The target was the IclR family transcriptional regulator domain-containing protein from Pseudomonadaceae, possibly a single domain of it: TVSLPCRDRLSMIHVDSSRPPEVASLRMEPGLRLPLATSAAGRAYLAATPKIERDHLLREVAKKVGDEWPALEKSLEDSFREYEAFGFCLSLGEWDRNVNGAGVPLRLADGSIMALTCGAPSFQLSSEKLESSLAHQLVMLARDLESLGV

The starting design was a 65-residue minibinder: HRRRRRRRERIVEIILERIREFVARLSGSDGDDEVFVFVQIHFFDGDRVHLAGVLRFRLDRRRRQ

In silico complex, binder last:
């Protein structure tokens, strides 16, 4: 479609659950930006970032959002508690009202950080189902990948 | 530049292969008949985020185990 880039990419990669998933072509698509503080990917990155650097990044976010910072800060604190307890960060309609998602950081052997996220339209994927099963499975995937030494 | 790009591409290929296995496990779990789920891979390069790959799949209730 000609809508948001994320939706276009989801439409370009279609996988039937009754068949092996088709591998997406390896493409770096520069210029696609996600909000650092409200997306599952951004939250996963912040959770994996050392506290000093994370605090610096969050000060910059606070400057940009102004009066909305207290509410956002509370949501981020909740996400970081989830990360400490379970290994994932949630974004429930906070990036896109119609999307529920979870994110897990993946620290590569060279010290760089990737994020793995999973999600679905919020009318199809409740927060309870995401929290009870899918997000935990994403954590296991990230741990498996880290154990391979990627 | 070229060496780093090849390494990142190899890493993404490994991750996509594991995501394929992950999706197979999801196909055997409880859920709605037709739920479109996506899995995304993001690189962070300083303050920039790059989407490296997306898999979208449909969970089919009739094939749950």
């Amino acid at each position: 479609t000609v809508s948001l880039p994320c939706r276009d990419r989801l439409s370009m990669i279609h996988v039937d659950s009754s068949r092996p998933p088709e591998v997406a072509s390896l493409r770096m698509e520069p210029g696609l930006r996600l909000p650092l503080a409200t997306s599952a990917a951004g939250r996963a990155y912040l959770a994996a970032t050392p506290k000093i650097e994370r605090d610096h990044l969050l000060r910059e976010v606070a400057k940009k959002v102004g009066d909305e910072w207290p509410a956002l800060e509370k949501s981020l604190e909740d996400s970081f508690r989830e990360y400490e307890a379970f290994g994932f960060c949630l974004s429930l309609g906070e990036w896109d009202r119609n999307v529920n998602g979870a994110g897990v950081p993946l620290r590569l052997a060279d010290g760089s950080i990737m994020a793995l996220t999973c999600g679905a339209p919020s009318f199809q994927l409740s927060s309870e189902k995401l929290e009870s099963s899918l997000a935990h499975q994403l954590v296991m995937l990230a741990r498996d990948l880290e154990s391979l030494g990627v | 530049h070229r060496r780093r790009r090849r390494r990142r591409e190899r890493i993404v290929e490994i991750i996509l292969e594991r995501i394929r296995e992950f999706v197979a496990r999801l196909s055997g779990s409880d859920g709605d008949d037709e739920v479109f789920v996506f899995v995304q891979i993001h690189f962070f390069d300083g303050d920039r985020v790059h989407l490296a790959g997306v898999l979208r799949f449909r969970l089919d209730r009739r094939r749950r185990q």

The site was an exposed strand of the target, I113 to G119, and the largely hydrophobic surface beside it. The binder's first strand paired with it through backbone hydrogen bonds from Q40, H42, F38 and F44. The binder's helix lay across target L106, L108, L141 and L145, with salt bridges to target D110 and D144, and its second strand sat at the edge of the interface. All structures and binding effects described here were computed, not measured.

## Trial 1: R56→Q

Binder R56, on the second strand, only grazed target I13, H14 and V15. With glutamine there, the model found the design about as likely to bind as the start. Q56 held no steady contact, suggesting that the arginine had contributed little.

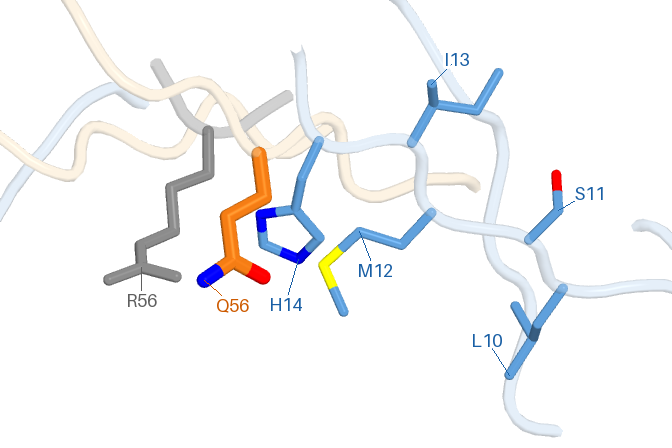
R56→Q beside target L10 to H14, with the old side chain gray, the new one orange and target residues blue. Dashes in these pictures mark polar contacts in a single prediction; the text goes by what most predictions agree on, which may be fewer bonds.

## Trial 2: V37→S, V39→Y, L55→K, F57→Y

Binder V37 and V39 lightly touched the target strand around T117 to A120. L55 brushed target I13 and V15, and F57 rested on V15. The predicted likelihood of binding hardly moved, and the start remained the current lead.

In a different pose, Y39 packed against target C118 and L134, S37 grazed target Q124, and K55 and Y57 had no lasting partners. Gains and losses may have cancelled.

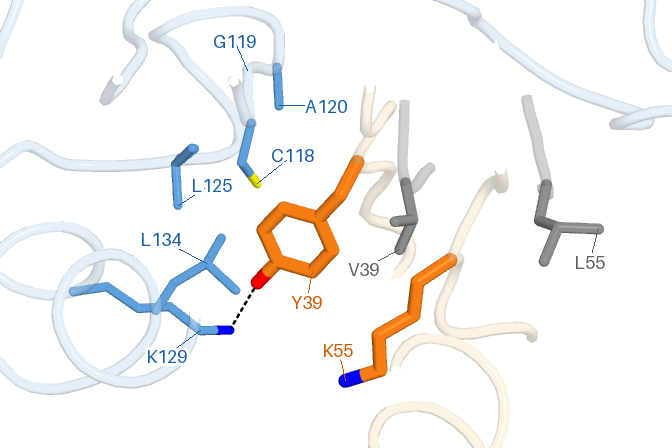
L55→K and V39→Y, with the old binder laid onto the new pose and target C118, G119, A120 and L134 drawn.

## Trial 3: L51→E, L55→A

Binder L51 skimmed target R27, E29 and L32, while L55 had its slight contact with target I13 and V15. By the model, the pair left binding no more or less likely. E51 found no partner and A55 just reached target L26, so neither leucine seemed essential in this design.

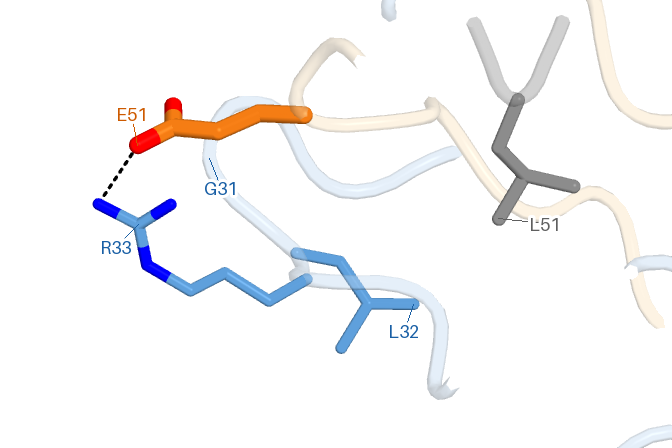
L51→E near target G31, L32 and R33, with the old binder laid onto the new pose.

## Trial 4: R7→Y

R7, early in the binder's helix, packed against target D110 and formed a salt bridge with it. The tyrosine variant was far more likely to bind, by the model, and became the current lead.

Y7 lay against target L108 and D110 and hydrogen-bonded to the backbone of target A109. A ring that covered a leucine while placing its hydroxyl on the backbone probably suited this spot better than a flexible charge. The pose also shifted, bringing binder I11 onto target M114.

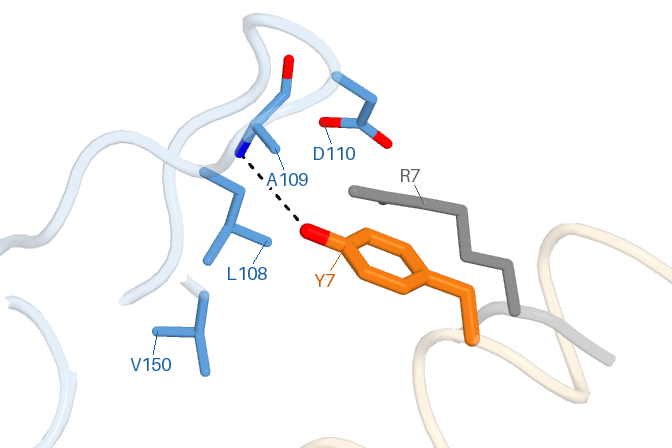
R7→Y with target L108, A109, D110 and V150.

## Trial 5: D32→P, L51→F

Binder loop residue D32 barely reached target K129, and L51 now packed on target L10 and M28. Together the mutations made binding less likely in the model, and both were dropped.

P32 made no steady contact, F51 moved to target I13, and binder I11 left target M114. Either a stiffened loop or the bulkier ring could have been responsible.

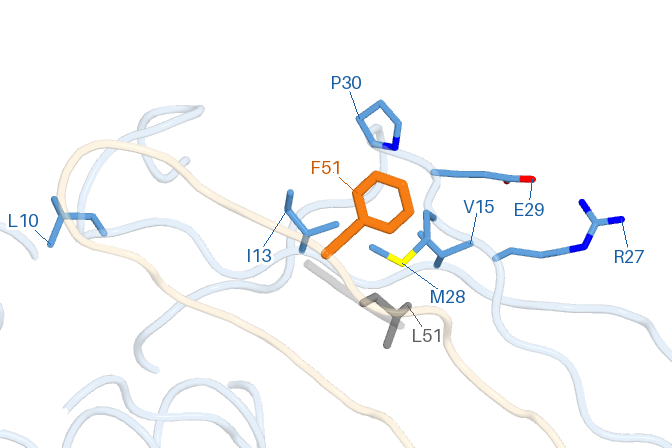
L51→F among target L10, I13, V15 and M28.

## Trial 6: H42→W, L55→F

Binder H42 paired with the backbone of target A115, its side chain against target L34 and A41. L55 packed on target I13. The model rated this design more likely to bind, and it took over as the current lead.

W42 kept those contacts, added packing on target M28, A115 and T117, and hydrogen-bonded to T117. Binder Q40 also gained a bond to T117. F55 only brushed target S11. The larger indole plausibly filled the space better, although the two mutations were not tested separately.

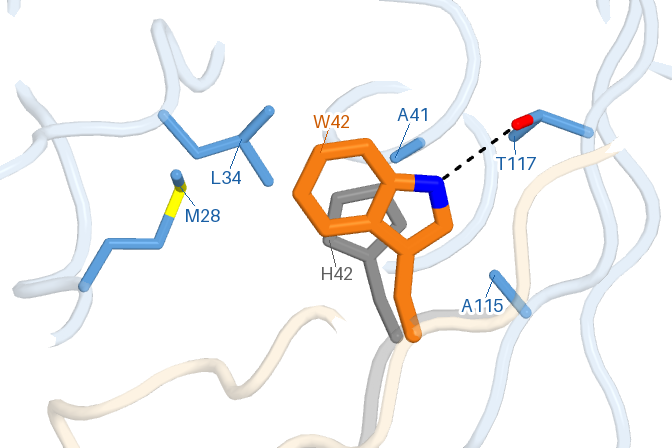
H42→W with target M28, L34, A41, A115 and T117.

## Trial 7: I11→V, F43→Y

Binder I11 and F43 both packed on target L108 and M114, and I11 also reached target V150. Binding came out less likely by the model, so the current lead stood.

V11 retained only target V150, Y43 turned to the target's R7, and binder Y7 lost its hold on target L108, A109 and D110. Uncovering the L108 and M114 patch may explain the decline, but it could not be assigned to either mutation.

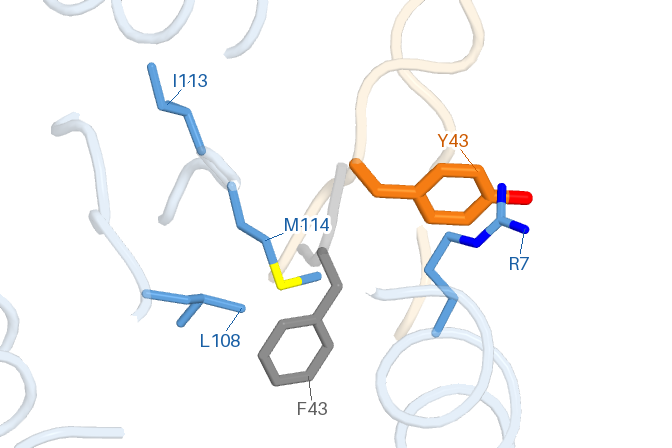
F43→Y with target R7, L108, I113 and M114.

## Trial 8: V54→H

On the binder's second strand, V54 packed against target I13 and V15. Histidine made no real difference to the modelled likelihood of binding and was not kept. H54 had no steady contact, while binder F38 gained packing on target C118 and A120, which may have compensated.

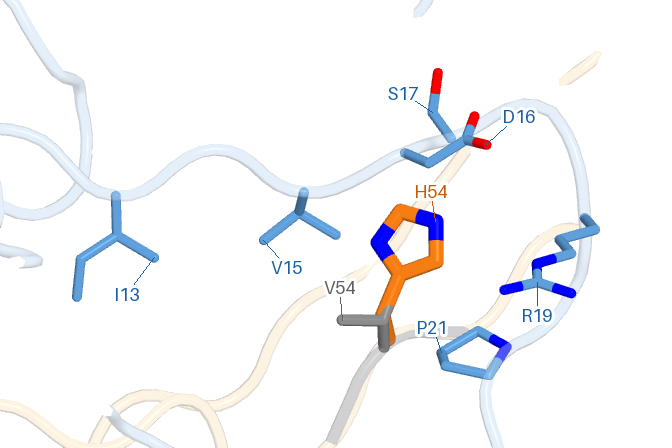
V54→H near target I13, V15, D16 and S17.

## Trial 9: R62→D

R62, in the binder's tail, had no steady contact with the target. After the charge reversal, the design was about as likely to bind, by the model. D62 was equally unengaged, presumably too far away for its charge to matter.

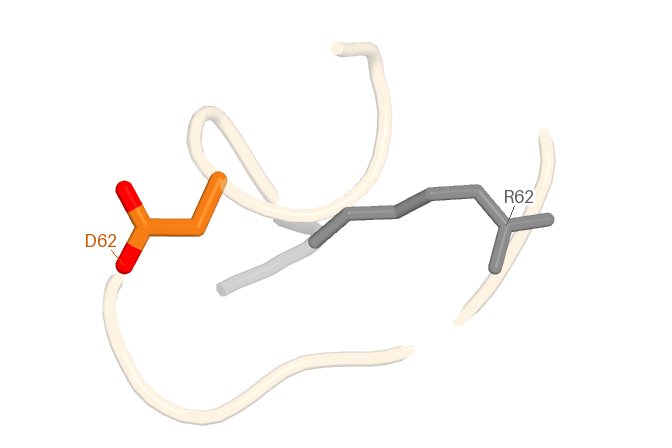
R62→D, with no target residue close enough to be drawn.

## Trial 10: V12→A, R20→Y

Neither V12 nor R20, both on the binder's helix, steadily touched the target in the current lead. The model judged the double mutant less likely to bind, and it was set aside.

A12 grazed target L26 and Y20 packed on target V23. As the pose moved, binder I11 and I14 lost target M114 and L145 respectively, while other helix residues picked them up. These exchanges did not clearly explain the result.

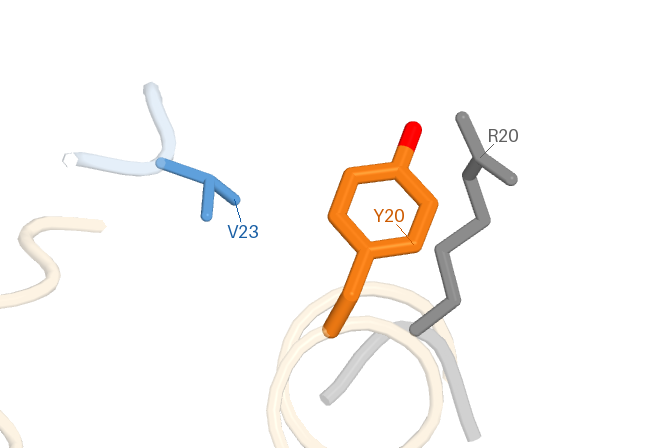
R20→Y beside target V23, with the old binder laid onto the new pose.

## Trial 11: F36→V

Binder F36 hydrogen-bonded to target Q124 through its backbone. The valine variant matched the current lead in predicted likelihood of binding and did not replace it. V36 made the same bond, so the ring was apparently dispensable.

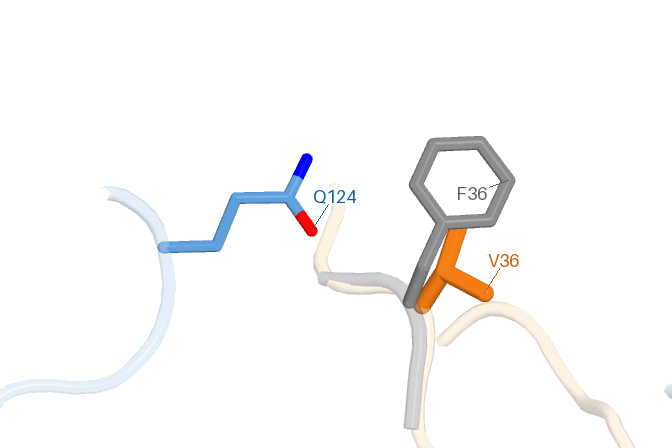
F36→V beside target Q124.

## Trial 12: V12→F

Binder V12, which had no regular target partner, was this time mutated alone. Phenylalanine left the design less likely to bind, according to the model, and was discarded.

F12 packed on target S11 and I13, but the pose shifted and binder F36 lost its bond to target Q124. The bulky ring may have won a peripheral contact at the cost of the binder's overall seating.

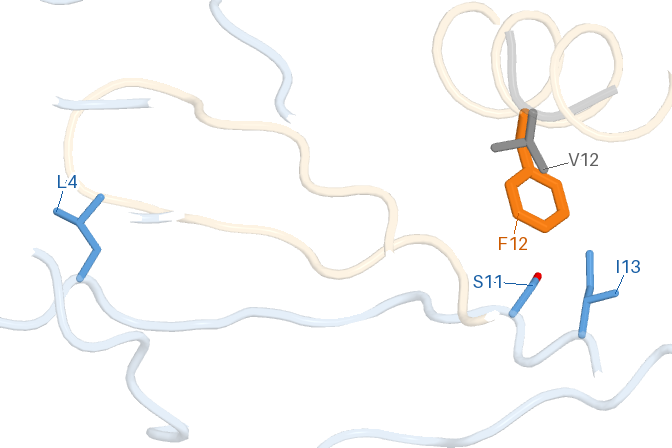
V12→F with target L4, S11 and I13.

## Trial 13: L59→M

L59, late in the binder's second strand, did not steadily contact the target. In the model, methionine left the chance of binding essentially unchanged, and the current lead stayed. M59 just touched target L134, and the binder's helix traded some contacts for others, apparently without net benefit.

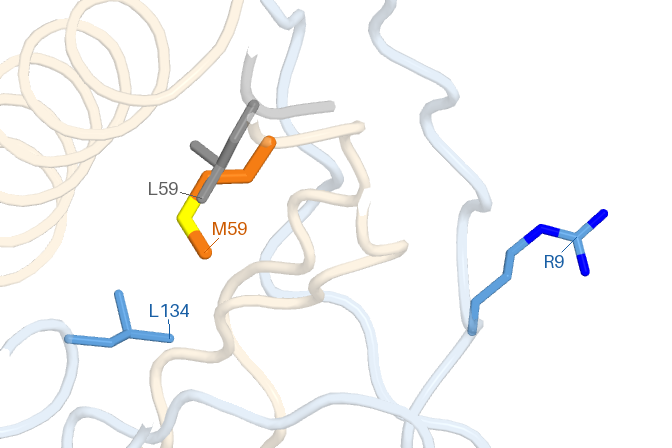
L59→M with target R9 and L134.

## Trial 14: F43→Y, A52→V, V54→H, R64→L

Binder F43 packed on target L108 and M114, and V54 on target I13 and V15. A52 and R64 had no steady contacts. This combination was more likely to bind, by the model, and all four mutations passed into the current lead.

Y43 packed on target S112 and M114, V52 joined it on M114, and L64 reached target S133. H54 only skimmed target S11 and H14. Binder Y7 lost its contacts, while binder R18 settled on target L145 and L148.

Added packing around target M114 was a plausible contributor, but no single mutation could be credited. V54→H had been neutral alone, and F43→Y had been part of a losing pair in trial 7, so context probably mattered.

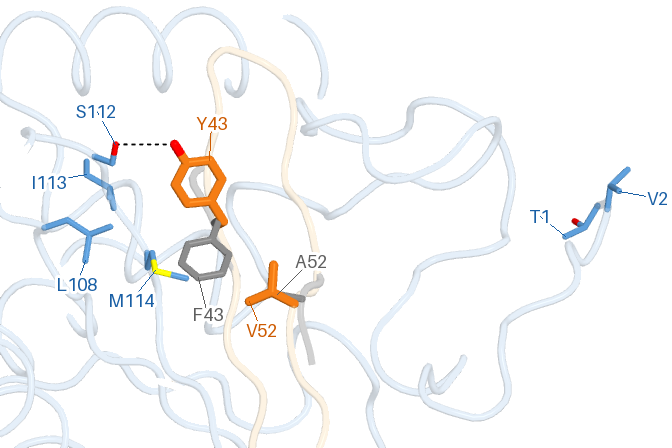
F43→Y and A52→V with target L108, S112, I113 and M114.

## Trial 15: F38→I, I41→V, F44→I, L64→V

Binder F38 covered target V99, C118 and G119, and I41 lay on target M114 and L116. F44 nestled among target L34, A41, Y45 and I113 to A115, and L64 touched target S133. The modelled likelihood of binding fell, and none of the four was retained.

I38 and I44 kept their backbone bonds, but I38 lost its packing and I44 packed only on target Y45. V41 kept just target L116, and V64 made a backbone bond to target S133. Strand pairing seemed unable to make up for smaller side chains.

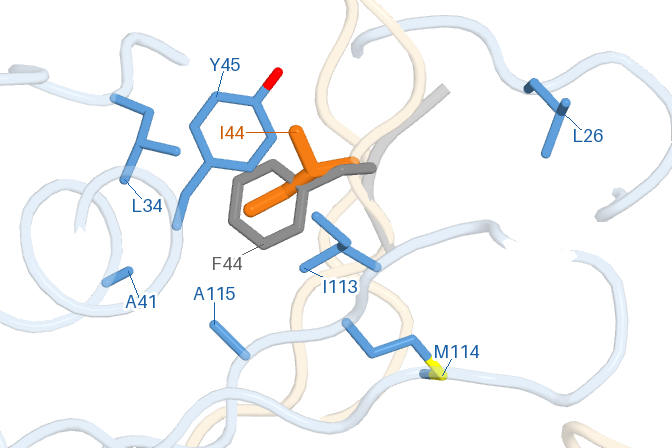
F44→I with target L34, A41, Y45, I113, M114 and A115.

## Trial 16: H50→A

Binder H50 had no steady target contact in the current lead. With alanine, the model saw binding as about equally likely, and the mutation was not carried forward. A50 grazed target H14, and the contacts gained and lost elsewhere seemed to balance.

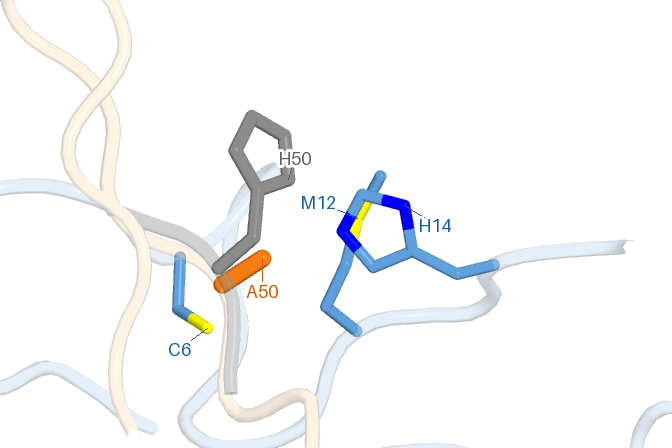
H50→A near target C6, M12 and H14.

## Trial 17: L26→F, F38→L, Q40→N, F44→V

Binder L26 brushed target L134 and Q137, and Q40 bonded to target T117 both through the backbone and by a further hydrogen bond. F38 and F44 were packed as before. The resulting design was less likely to bind in the model and was rejected.

F26 packed on target Q137, but L38 and N40 kept only their backbone bonds. V44 touched just target Y45 and no longer paired with target I113. As in trial 15, losing both rings was a likely cause, though neither loss was isolated.

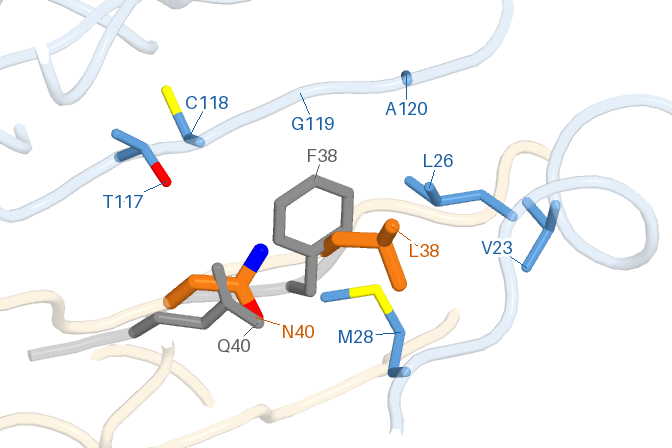
F38→L and Q40→N with target T117, C118, G119 and A120.

## Trial 18: V39→Q

Binder V39, in the middle of the paired strand, lightly touched target T117 and C118. By the model, glutamine made binding far less likely, and valine stayed.

Q39 grazed the same residues plus target L138 and L141. Binder I19 lost target L116, F38 lost target C118, and Q40 lost its extra bond to target T117. A polar amide probably fitted poorly in this hydrophobic space. Size alone was an unlikely cause, since tyrosine had been tolerated here in trial 2, albeit with other mutations and in another pose.

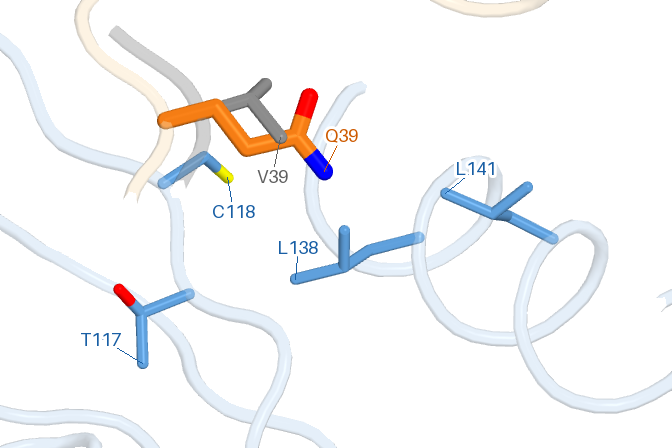
V39→Q with target T117, C118, L138 and L141.

## Trial 19: V12→T

Binder V12 still lacked a steady target contact. Threonine left the design neither more nor less likely to bind, by the model, and was not adopted. T12 also touched nothing consistently, and its valine-like shape probably explained why it was tolerated.

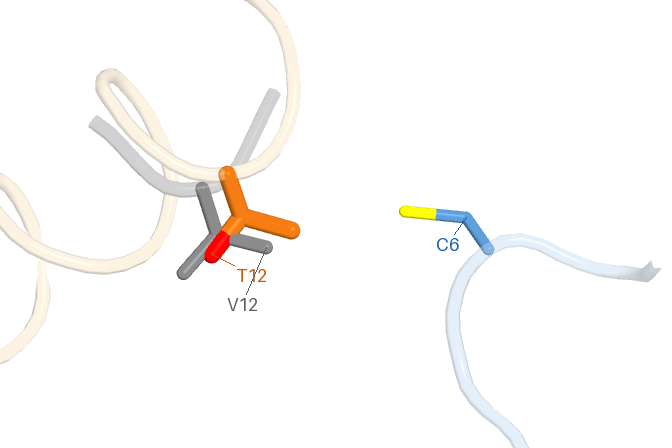
V12→T near target C6.

## The final design

The best design overall came from trial 14 and carried R7→Y, H42→W, F43→Y, A52→V, V54→H, L55→F and R64→L. The model gave it a confident interface and rated it far more likely to bind than the start.

Its sequence was: HRRRRRYRERIVEIILERIREFVARLSGSDGDDEVFVFVQIWYFDGDRVHLVGHFRFRLDRRRLQ

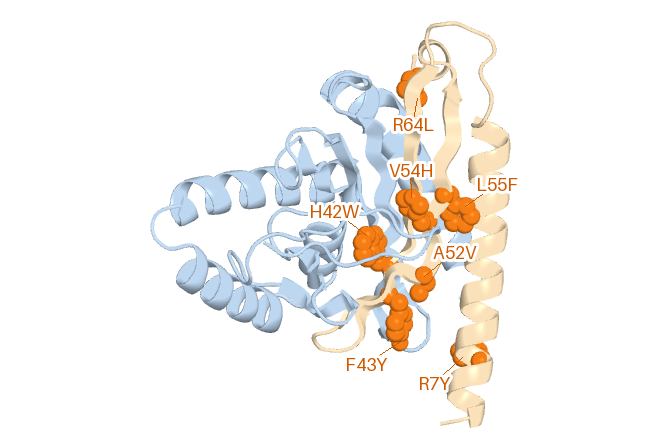
The whole final complex, with the target pale blue, the binder pale orange and the side chains that differ from the start as orange spheres.

## What the target wants

The predictions favored a binder strand paired with target I113 to G119 and carrying large aromatics: F38 over target V99 and C118, W42 between target L34 and T117, and F44 against target A41 and Y45. Binder Q40 added a hydrogen bond to target T117, while I41, Y43 and V52 covered target M114.

On the binder's helix, they favored hydrophobic I11, I15, I19 and F22 against target V150, L145, L116 and L141, with R8 and R18 forming salt bridges to target D110 and D144. Tyrosine at binder position 7 brought a large predicted gain, although its contacts did not persist in the final pose.

The changes to avoid, by the model, were glutamine at binder position 39, a bulky ring at 12, and sets of mutations that shrank F38 and F44 together. Single substitutions at binder positions 36, 50, 56, 59 and 62 made little predicted difference.